# Fitting a nanobody to a mixed surface on an archaeal UPF0033 protein

The site on this archaeal UPF0033 domain-containing protein poses a problem of mixed chemistry. Its helices and loops set nonpolar side chains beside acidic and basic ones, so a binder must cover greasy surface without stranding charges.

Target: MTTLNVDSRGTACPGPITDLIRAYKKAQNGDLIVLVANDPGAVPDSKAWCERTKNEFVGSKDVESAFEITIRVTGKKA

Starting nanobody, numbered sequentially along the chain: QVQLVESGGGSVQAGGSLRLSCAASGVGDSLDREGWFRQAPGKQREFVAAIYWNYGKTYYADSVKGRFTITRDNAKNTMYLQMDSLKPEDTAVYYCNAFNFIGPDDFYKYWGQGTQVTVSS

Co-folded model of the target and the binder:
């Protein structure tokens, strides 16, 4: 089980989701992706992405001037 | 090719209302998310609202919650942003956008050209 840390601070929409998808391509089921972004839209976009791709949106929290988004990878096939 | 065209921008007094439209063309069944962002002079782009086509969920930035309403007319492939109780702080160029999270090339993003909204005090 690996935690993939993705720092997308300083990017505007849709930079955070682009970075999330790039990390997801490297991930395996059971991995955790922790995405940090300044764009508040990254939170609902990540949630919608998880619903669309069958991954677990663990949660989000405000961190100093940013949003920290945690995703459990569950949607990878075989 | 998806194209997004905004309309409905303009000038209004504080407390007034405007309705923005975002007409999409070239849309198949591939769009997952449509939304609005805005950019005021000297500021970064700011998320305003989004609607997720296949799940029917809407999300609003805290600064517009309760004042703005995003809706979708699937028959017309048009998204709307109803902006009520407008404040001078809402002055910005408003852009519609759309994403596809799954498709032949994974992630597609589309942008409108923007429409100016000016709110006078």
């Amino acid at each position: 089980m690996t935690t993939l840390n993705v720092d997308s601070r300083g990017t505007a929409c849709p930079g955070p989701i682009t970075d999330l998808i790039r990390a997801y391509k490297k991930a395996q089921n059971g991995d955790l992706i922790v995405l940090v972004a300044n764009d508040p839209g990254a939170v609902p976009d990540s949630k919608a992405w998880c619903e669309r791709t069958k991954n677990e949106f663990v949660g989000s929290k405000d961190v100093e001037s940013a949003f920290e988004i945690t995703i459990r990878v569950t949607g990878k096939k075989a | 090719q998806v194209q997004l065209v905004e309309s409905g921008g303009g000038s209004v007094q504080a407390g007034g209302s405007l309705r923005l439209s975002c007409a999409a063309s070239g849309v198949g069944d591939s769009l997952d998310r449509e939304g609005w962002f805005r950019q005021a002079p000297g500021k970064q782009r700011e998320f305003v609202a989004a609607i997720y086509w296949n799940y029917g969920k809407t999300y609003y930035a805290d600064s517009v919650k309760g004042r703005f309403t995003i809706t979708r007319d699937n028959a017309k492939n048009t998204m709307y942003l109803q902006m009520d109780s407008l404040k001078p702080e809402d002055t910005a160029v408003y852009y519609c956008n759309a994403f596809n999270f799954i498709g032949p090339d994974d992630f597609y993003k589309y942008w409108g050209q923007g429409t100016q909204v000016t709110v006078s005090s």

Every structure here is computed, and every binding outcome is inferred from those structures rather than measured.

Initially, the binder's CDR3 lays F99, F101 and F107 across target P14, I17, I21 and W49. Binder Y52 hydrogen-bonds to target D45, while binder R33 and D32 form salt bridges with target D45 and R52, respectively. Each mutant is built on and compared with the parent sequence, the best design so far.

## 1. Y55→H + K57→R

This mutant is predicted to bind about as well as the parent sequence. In CDR2, Y55 rests on target E51, which histidine only grazes, and R57 brings positive charge near target K47. Neither offers an obvious gain, and the parent sequence stays.

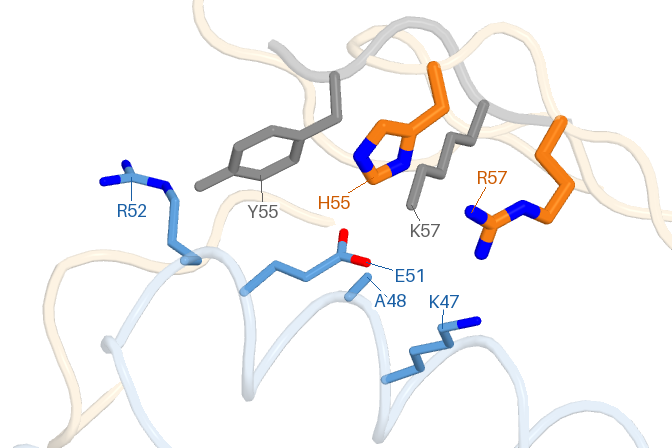
Y55→H + K57→R near target K47, A48, E51 and R52, with old side chains gray, new ones orange and target residues blue. Only one of the repeated predictions is pictured each time, with dashes for its possible hydrogen bonds; the text counts only contacts that most of the models share.

## 2. Y55→E + F107→Y

According to the prediction, binding is essentially unchanged. E55 leaves target E51, and Y107 gives up the phenylalanine's hold on target P14, I17 and I21. A new hydrogen bond from binder N54 to target E51 may partly compensate. Neither edit is kept.

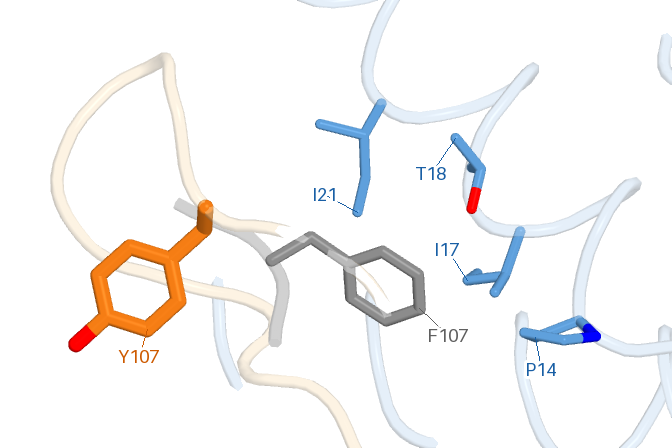
F107→Y beside target P14, I17, T18 and I21.

## 3. P104→A + K109→T

This CDR3 pair is expected to be beneficial for binding. Where P104 has no stable contact, alanine sits against target Y24 and T53, and T109 settles onto target P14, which lysine only brushes. Binder D105 also gains a backbone hydrogen bond to target K25. Removing the proline may let the loop reseat, though the edits cannot be credited separately. Both enter the parent sequence.

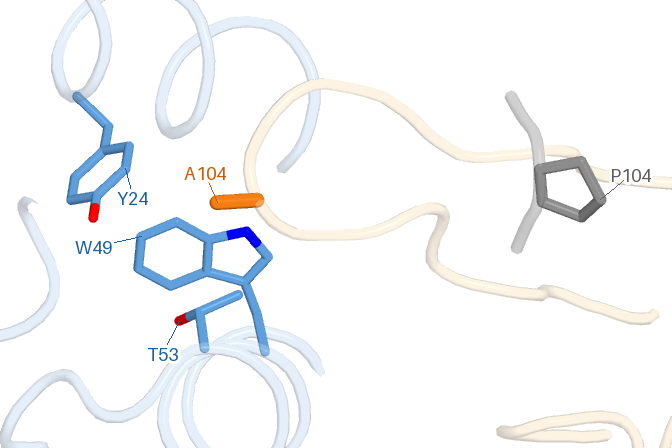
P104→A near target Y24, W49 and T53, with the old binder laid onto the new pose.

## 4. F99→Y + F101→I

Benchmarked against the parent sequence, this mutant ranks far lower for predicted binding. Binder residue 99 shifts from target C13, P14 and I17 to D45, perhaps because its new hydroxyl prefers polar company. I101 retains target W49 and R52 but loses the packing on A48 and the backbone hydrogen bond to R52. Either edit could be responsible, and both are dropped.

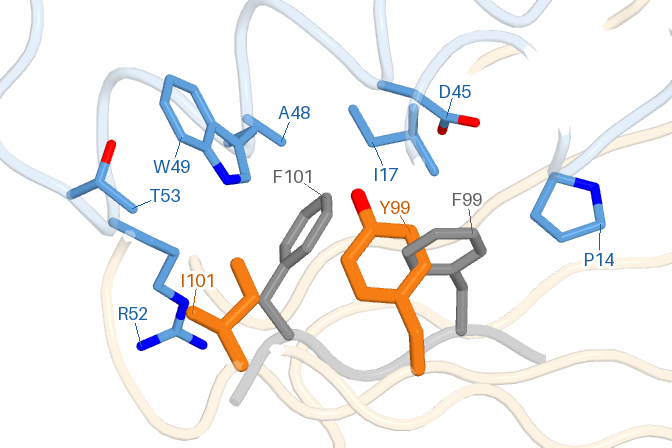
F99→Y + F101→I among target P14, I17, D45, A48, W49, R52 and T53.

## 5. R33→A + F107→L

The modelled interface binds worse. Alanine removes the CDR1 salt bridge to target D45, and leucine only skims the patch of target P14, I17, T18 and I21 that F107 covers. With charge pairing and packing lost together, the cost cannot be divided. The parent sequence stands.

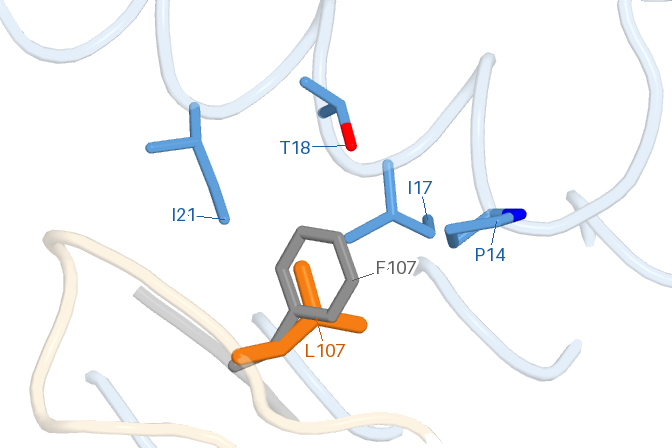
F107→L over target P14, I17, T18 and I21.

## 6. Y59→I

The prediction puts this mutant below the parent sequence, so Y59 stays. Both side chains lie against target P44 from CDR2, leaving the loss unexplained by contacts alone. A flat aromatic face may simply suit the proline ring better than a branched chain does.

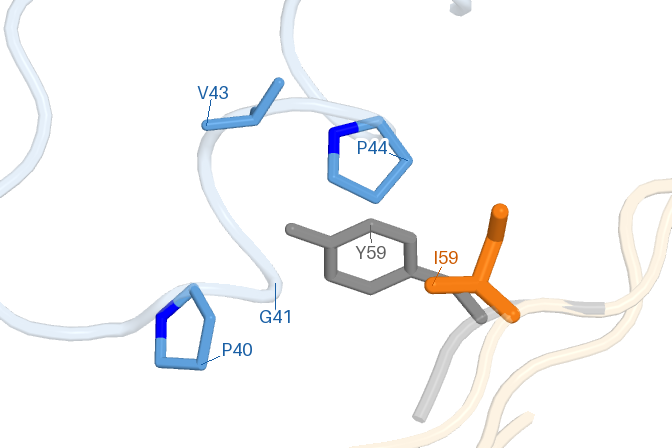
Y59→I beside target P40, G41, V43 and P44.

## 7. D32→F + D106→V

These edits are predicted to be detrimental to binding and are discarded. F32 lies against target A48 and R52 but cannot replace the aspartate's salt bridge to R52, and binder F101 loses target A48. V106 gives up only a glancing contact with target I21. The missing salt bridge is a plausible, unisolated cause.

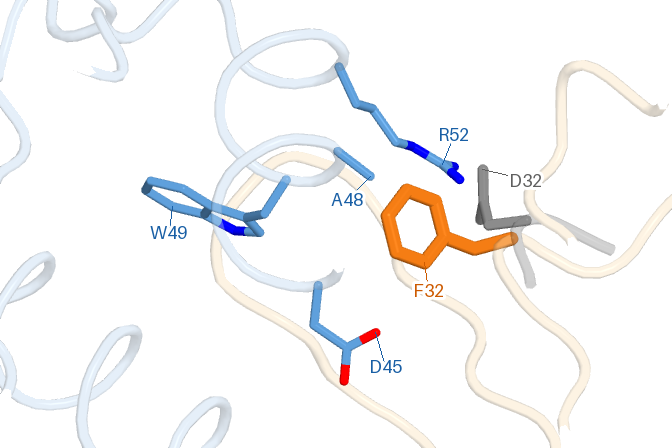
D32→F near target D45, A48, W49 and R52.

## 8. F99→L

Against the parent sequence, this mutant ranks higher for predicted binding. F99 contacts target C13, P14 and I17, whereas leucine merely grazes target D45, so the contacts do not explain the gain. Perhaps the smaller side chain lets CDR3 sit more comfortably. L99 is carried forward.

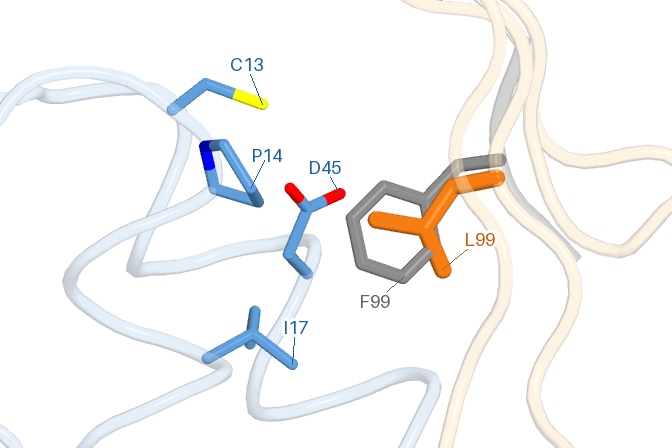
F99→L among target C13, P14, I17 and D45.

## 9. D106→Y

The computed interface binds much as before. Aspartate and tyrosine both sit at the margin of target I21, suggesting that this CDR3 position is too peripheral for a ring to help. D106 stays.

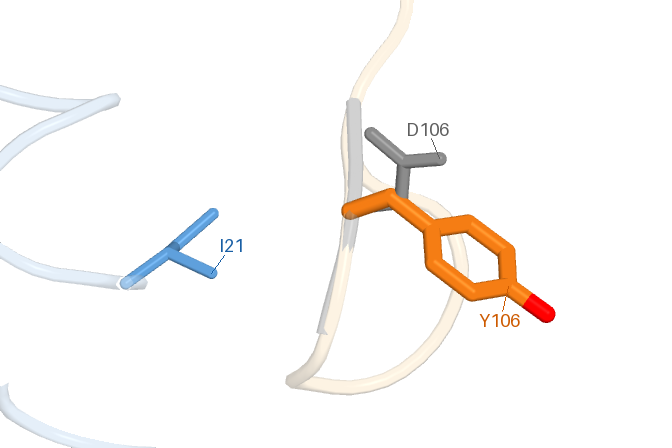
D106→Y beside target I21.

## 10. Y52→W + T109→D

This mutant is predicted to bind far worse than the parent sequence. Y52 lies across target P44, D45 and A48, hydrogen-bonding to both the side chain and backbone of D45. Tryptophan keeps only the A48 contact. D109, like threonine in this parent, hardly reaches target P14, but it adds a charge near nonpolar surface. Both edits are dropped.

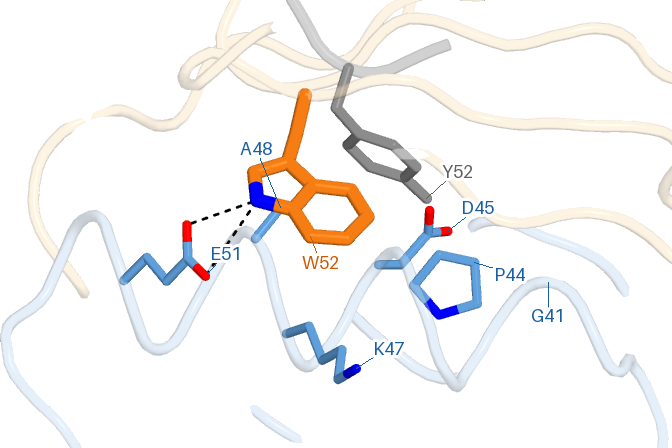
Y52→W near target G41, P44, D45, K47, A48 and E51.

## 11. Y55→T + D105→E

Relative to the parent sequence, this pair is predicted to be beneficial for binding. T55 surrenders only a faint contact with target E51. Aspartate 105 touches target K25 and makes a backbone hydrogen bond to it; the longer glutamate instead lies along target Y24 and K25 and forms a salt bridge with K76. Binder A104 also gains a backbone hydrogen bond to target W49. Extra reach is an attractive explanation, although neither edit is tested alone. Both are carried forward.

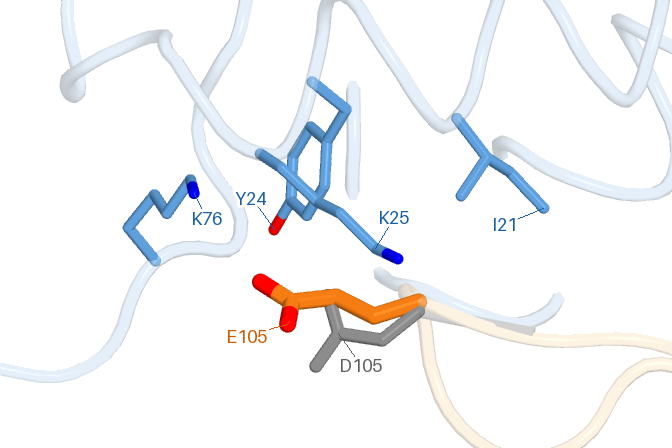
D105→E among target I21, Y24, K25 and K76.

## 12. F107→L + Y108→P

This mutant ranks below the parent sequence for predicted binding and is set aside. Leucine holds target I17 and I21 but releases P14 and T18. Position 108 has no lasting contact either way, yet proline could distort CDR3. Consistent with that, binder F101 loses its backbone hydrogen bond to target R52, and binder A104 leaves target Y24.

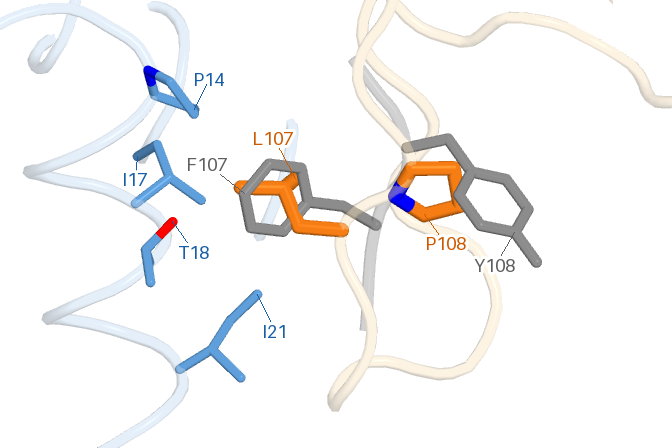
F107→L + Y108→P near target P14, I17, T18 and I21.

## 13. R33→K + T109→F

Here the interface is expected to bind worse. Lysine preserves the salt bridge to target D45, and F109 extends the threonine's contact with target P14 to C13. However, binder framework residue Q44 loses its hold on target G10 and A12, so the added bulk may displace that edge. Neither edit is kept.

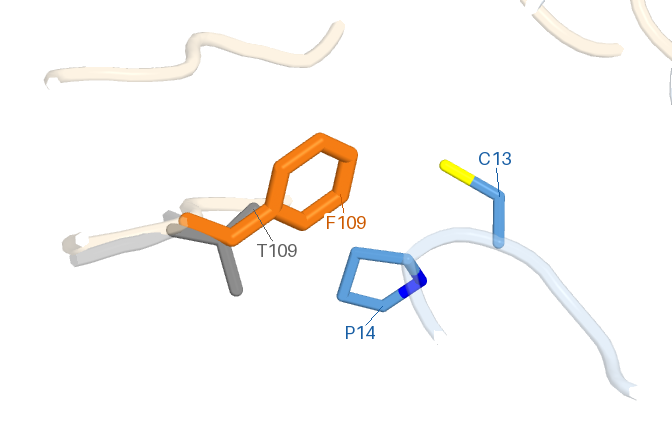
T109→F beside target C13 and P14.

## 14. D32→N + F107→D

According to the prediction, binding falls far below that of the parent sequence. N32 still touches target R52 but has no charge to pair with it. D107 retains only target I21, putting a carboxylate against a largely nonpolar patch, where shedding water is probably costly. Binder Q44 again disengages. Both edits are discarded.

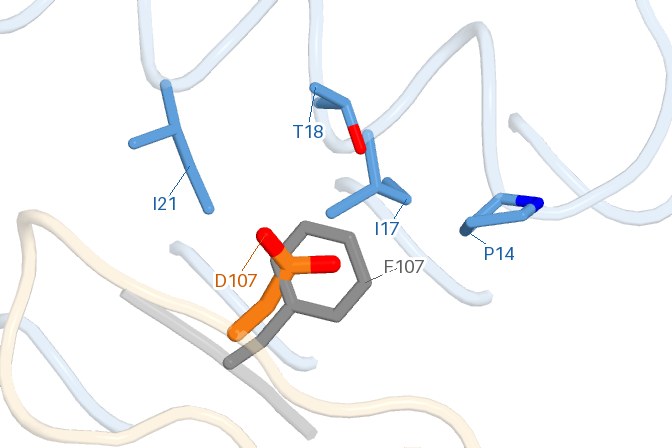
F107→D over target P14, I17, T18 and I21.

## 15. A104→I

This edit is expected to be very detrimental to binding. Isoleucine keeps the alanine's contacts with target Y24 and T53 and its backbone hydrogen bond to W49, while binder Q44 slips off target A12. That hardly accounts for so large a drop; I suspect the space is too tight for a β-branched side chain. A104 stays.

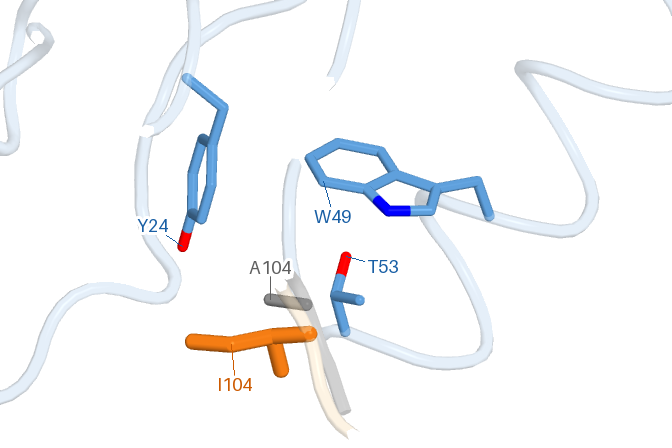
A104→I among target Y24, W49 and T53.

## 16. Y52→R + F107→M

Benchmarked against the parent sequence, this mutant ranks lower for predicted binding. Methionine covers the same target patch as F107. R52 of the binder keeps target A48 and pairs with target E51, but abandons P44 and the hydrogen bonds to D45. That exchange seems the likelier cause, and neither edit is retained.

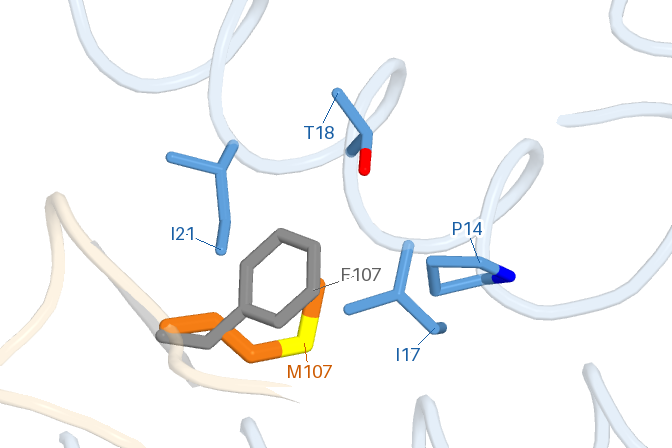
F107→M over target P14, I17, T18 and I21.

## 17. F107→V

The modelled interface binds about equally well. Valine keeps target I17 and I21 while releasing P14 and T18, and binder Q44 loses its contacts too. The ring therefore seems dispensable, which cautions against blaming position 107 alone for the earlier paired losses. With no gain, F107 stays.

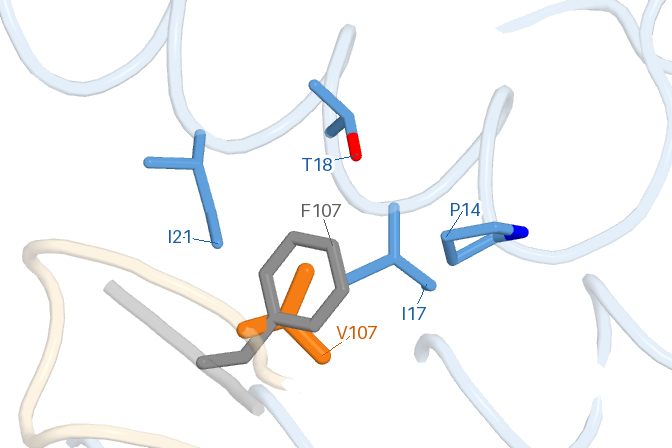
F107→V over target P14, I17, T18 and I21.

## 18. N54→D

Predicted binding is no different from that of the parent sequence. N54 in CDR2 only brushes target E51, and aspartate makes no persistent contact, so there is apparently little to lose. N54 is retained.

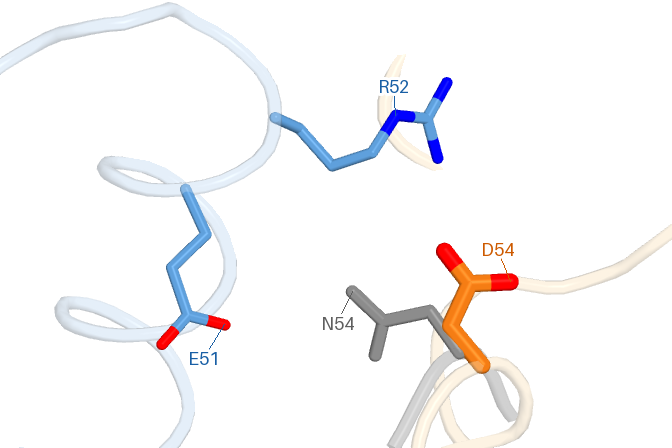
N54→D near target E51 and R52.

## 19. Y52→W

On its own, this edit is predicted to be detrimental to binding. Tryptophan covers target P44, D45 and A48 just as tyrosine does, but the hydrogen bonds to D45 disappear. Every replacement at this position loses them, which points to the tyrosine hydroxyl as the important feature. Y52 stays.

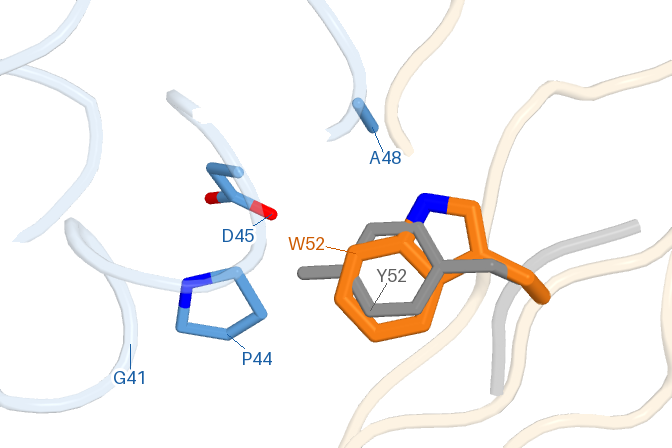
Y52→W against target G41, P44, D45 and A48.

## The resulting design

The best design overall is mutant 11, carrying Y55→T + F99→L + P104→A + D105→E + K109→T. Its interface is confidently modelled, and it is predicted to bind far better than the starting nanobody.

Final sequence: QVQLVESGGGSVQAGGSLRLSCAASGVGDSLDREGWFRQAPGKQREFVAAIYWNTGKTYYADSVKGRFTITRDNAKNTMYLQMDSLKPEDTAVYYCNALNFIGAEDFYTYWGQGTQVTVSS

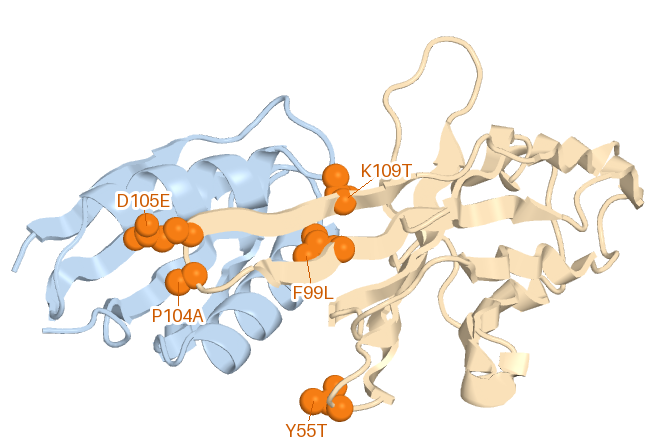
The final complex, with the target pale blue, the binder pale orange and side chains that differ from the start as orange spheres.

## What this target wants

The predictions favor tyrosine at binder position 52, hydrogen-bonded to target D45, and tyrosine at 59, against target P44. They also favor matched charges: binder R33 with target D45, D32 with target R52, and E105 with target K76, although these positions were only edited in pairs.

In CDR3, the favored arrangement has F101 on target A48 and W49, a small alanine at 104 beside target Y24 and T53, and threonine at 109 on target P14. Leucine is preferred over phenylalanine at 99. Position 107 suits a nonpolar side chain over target I17 and I21, with valine doing about as well as phenylalanine. Binder framework residues F37, Q44, F47 and W111 complete the interface, while positions 54, 55 and 106 appear tolerant.

The models argue against bulk at 104 and against losing the hydroxyl at 52. More tentatively, they disfavor acids at 107 or 109, a large ring at 109 and proline at 108. On this surface, added contact alone is a poor guide to predicted binding.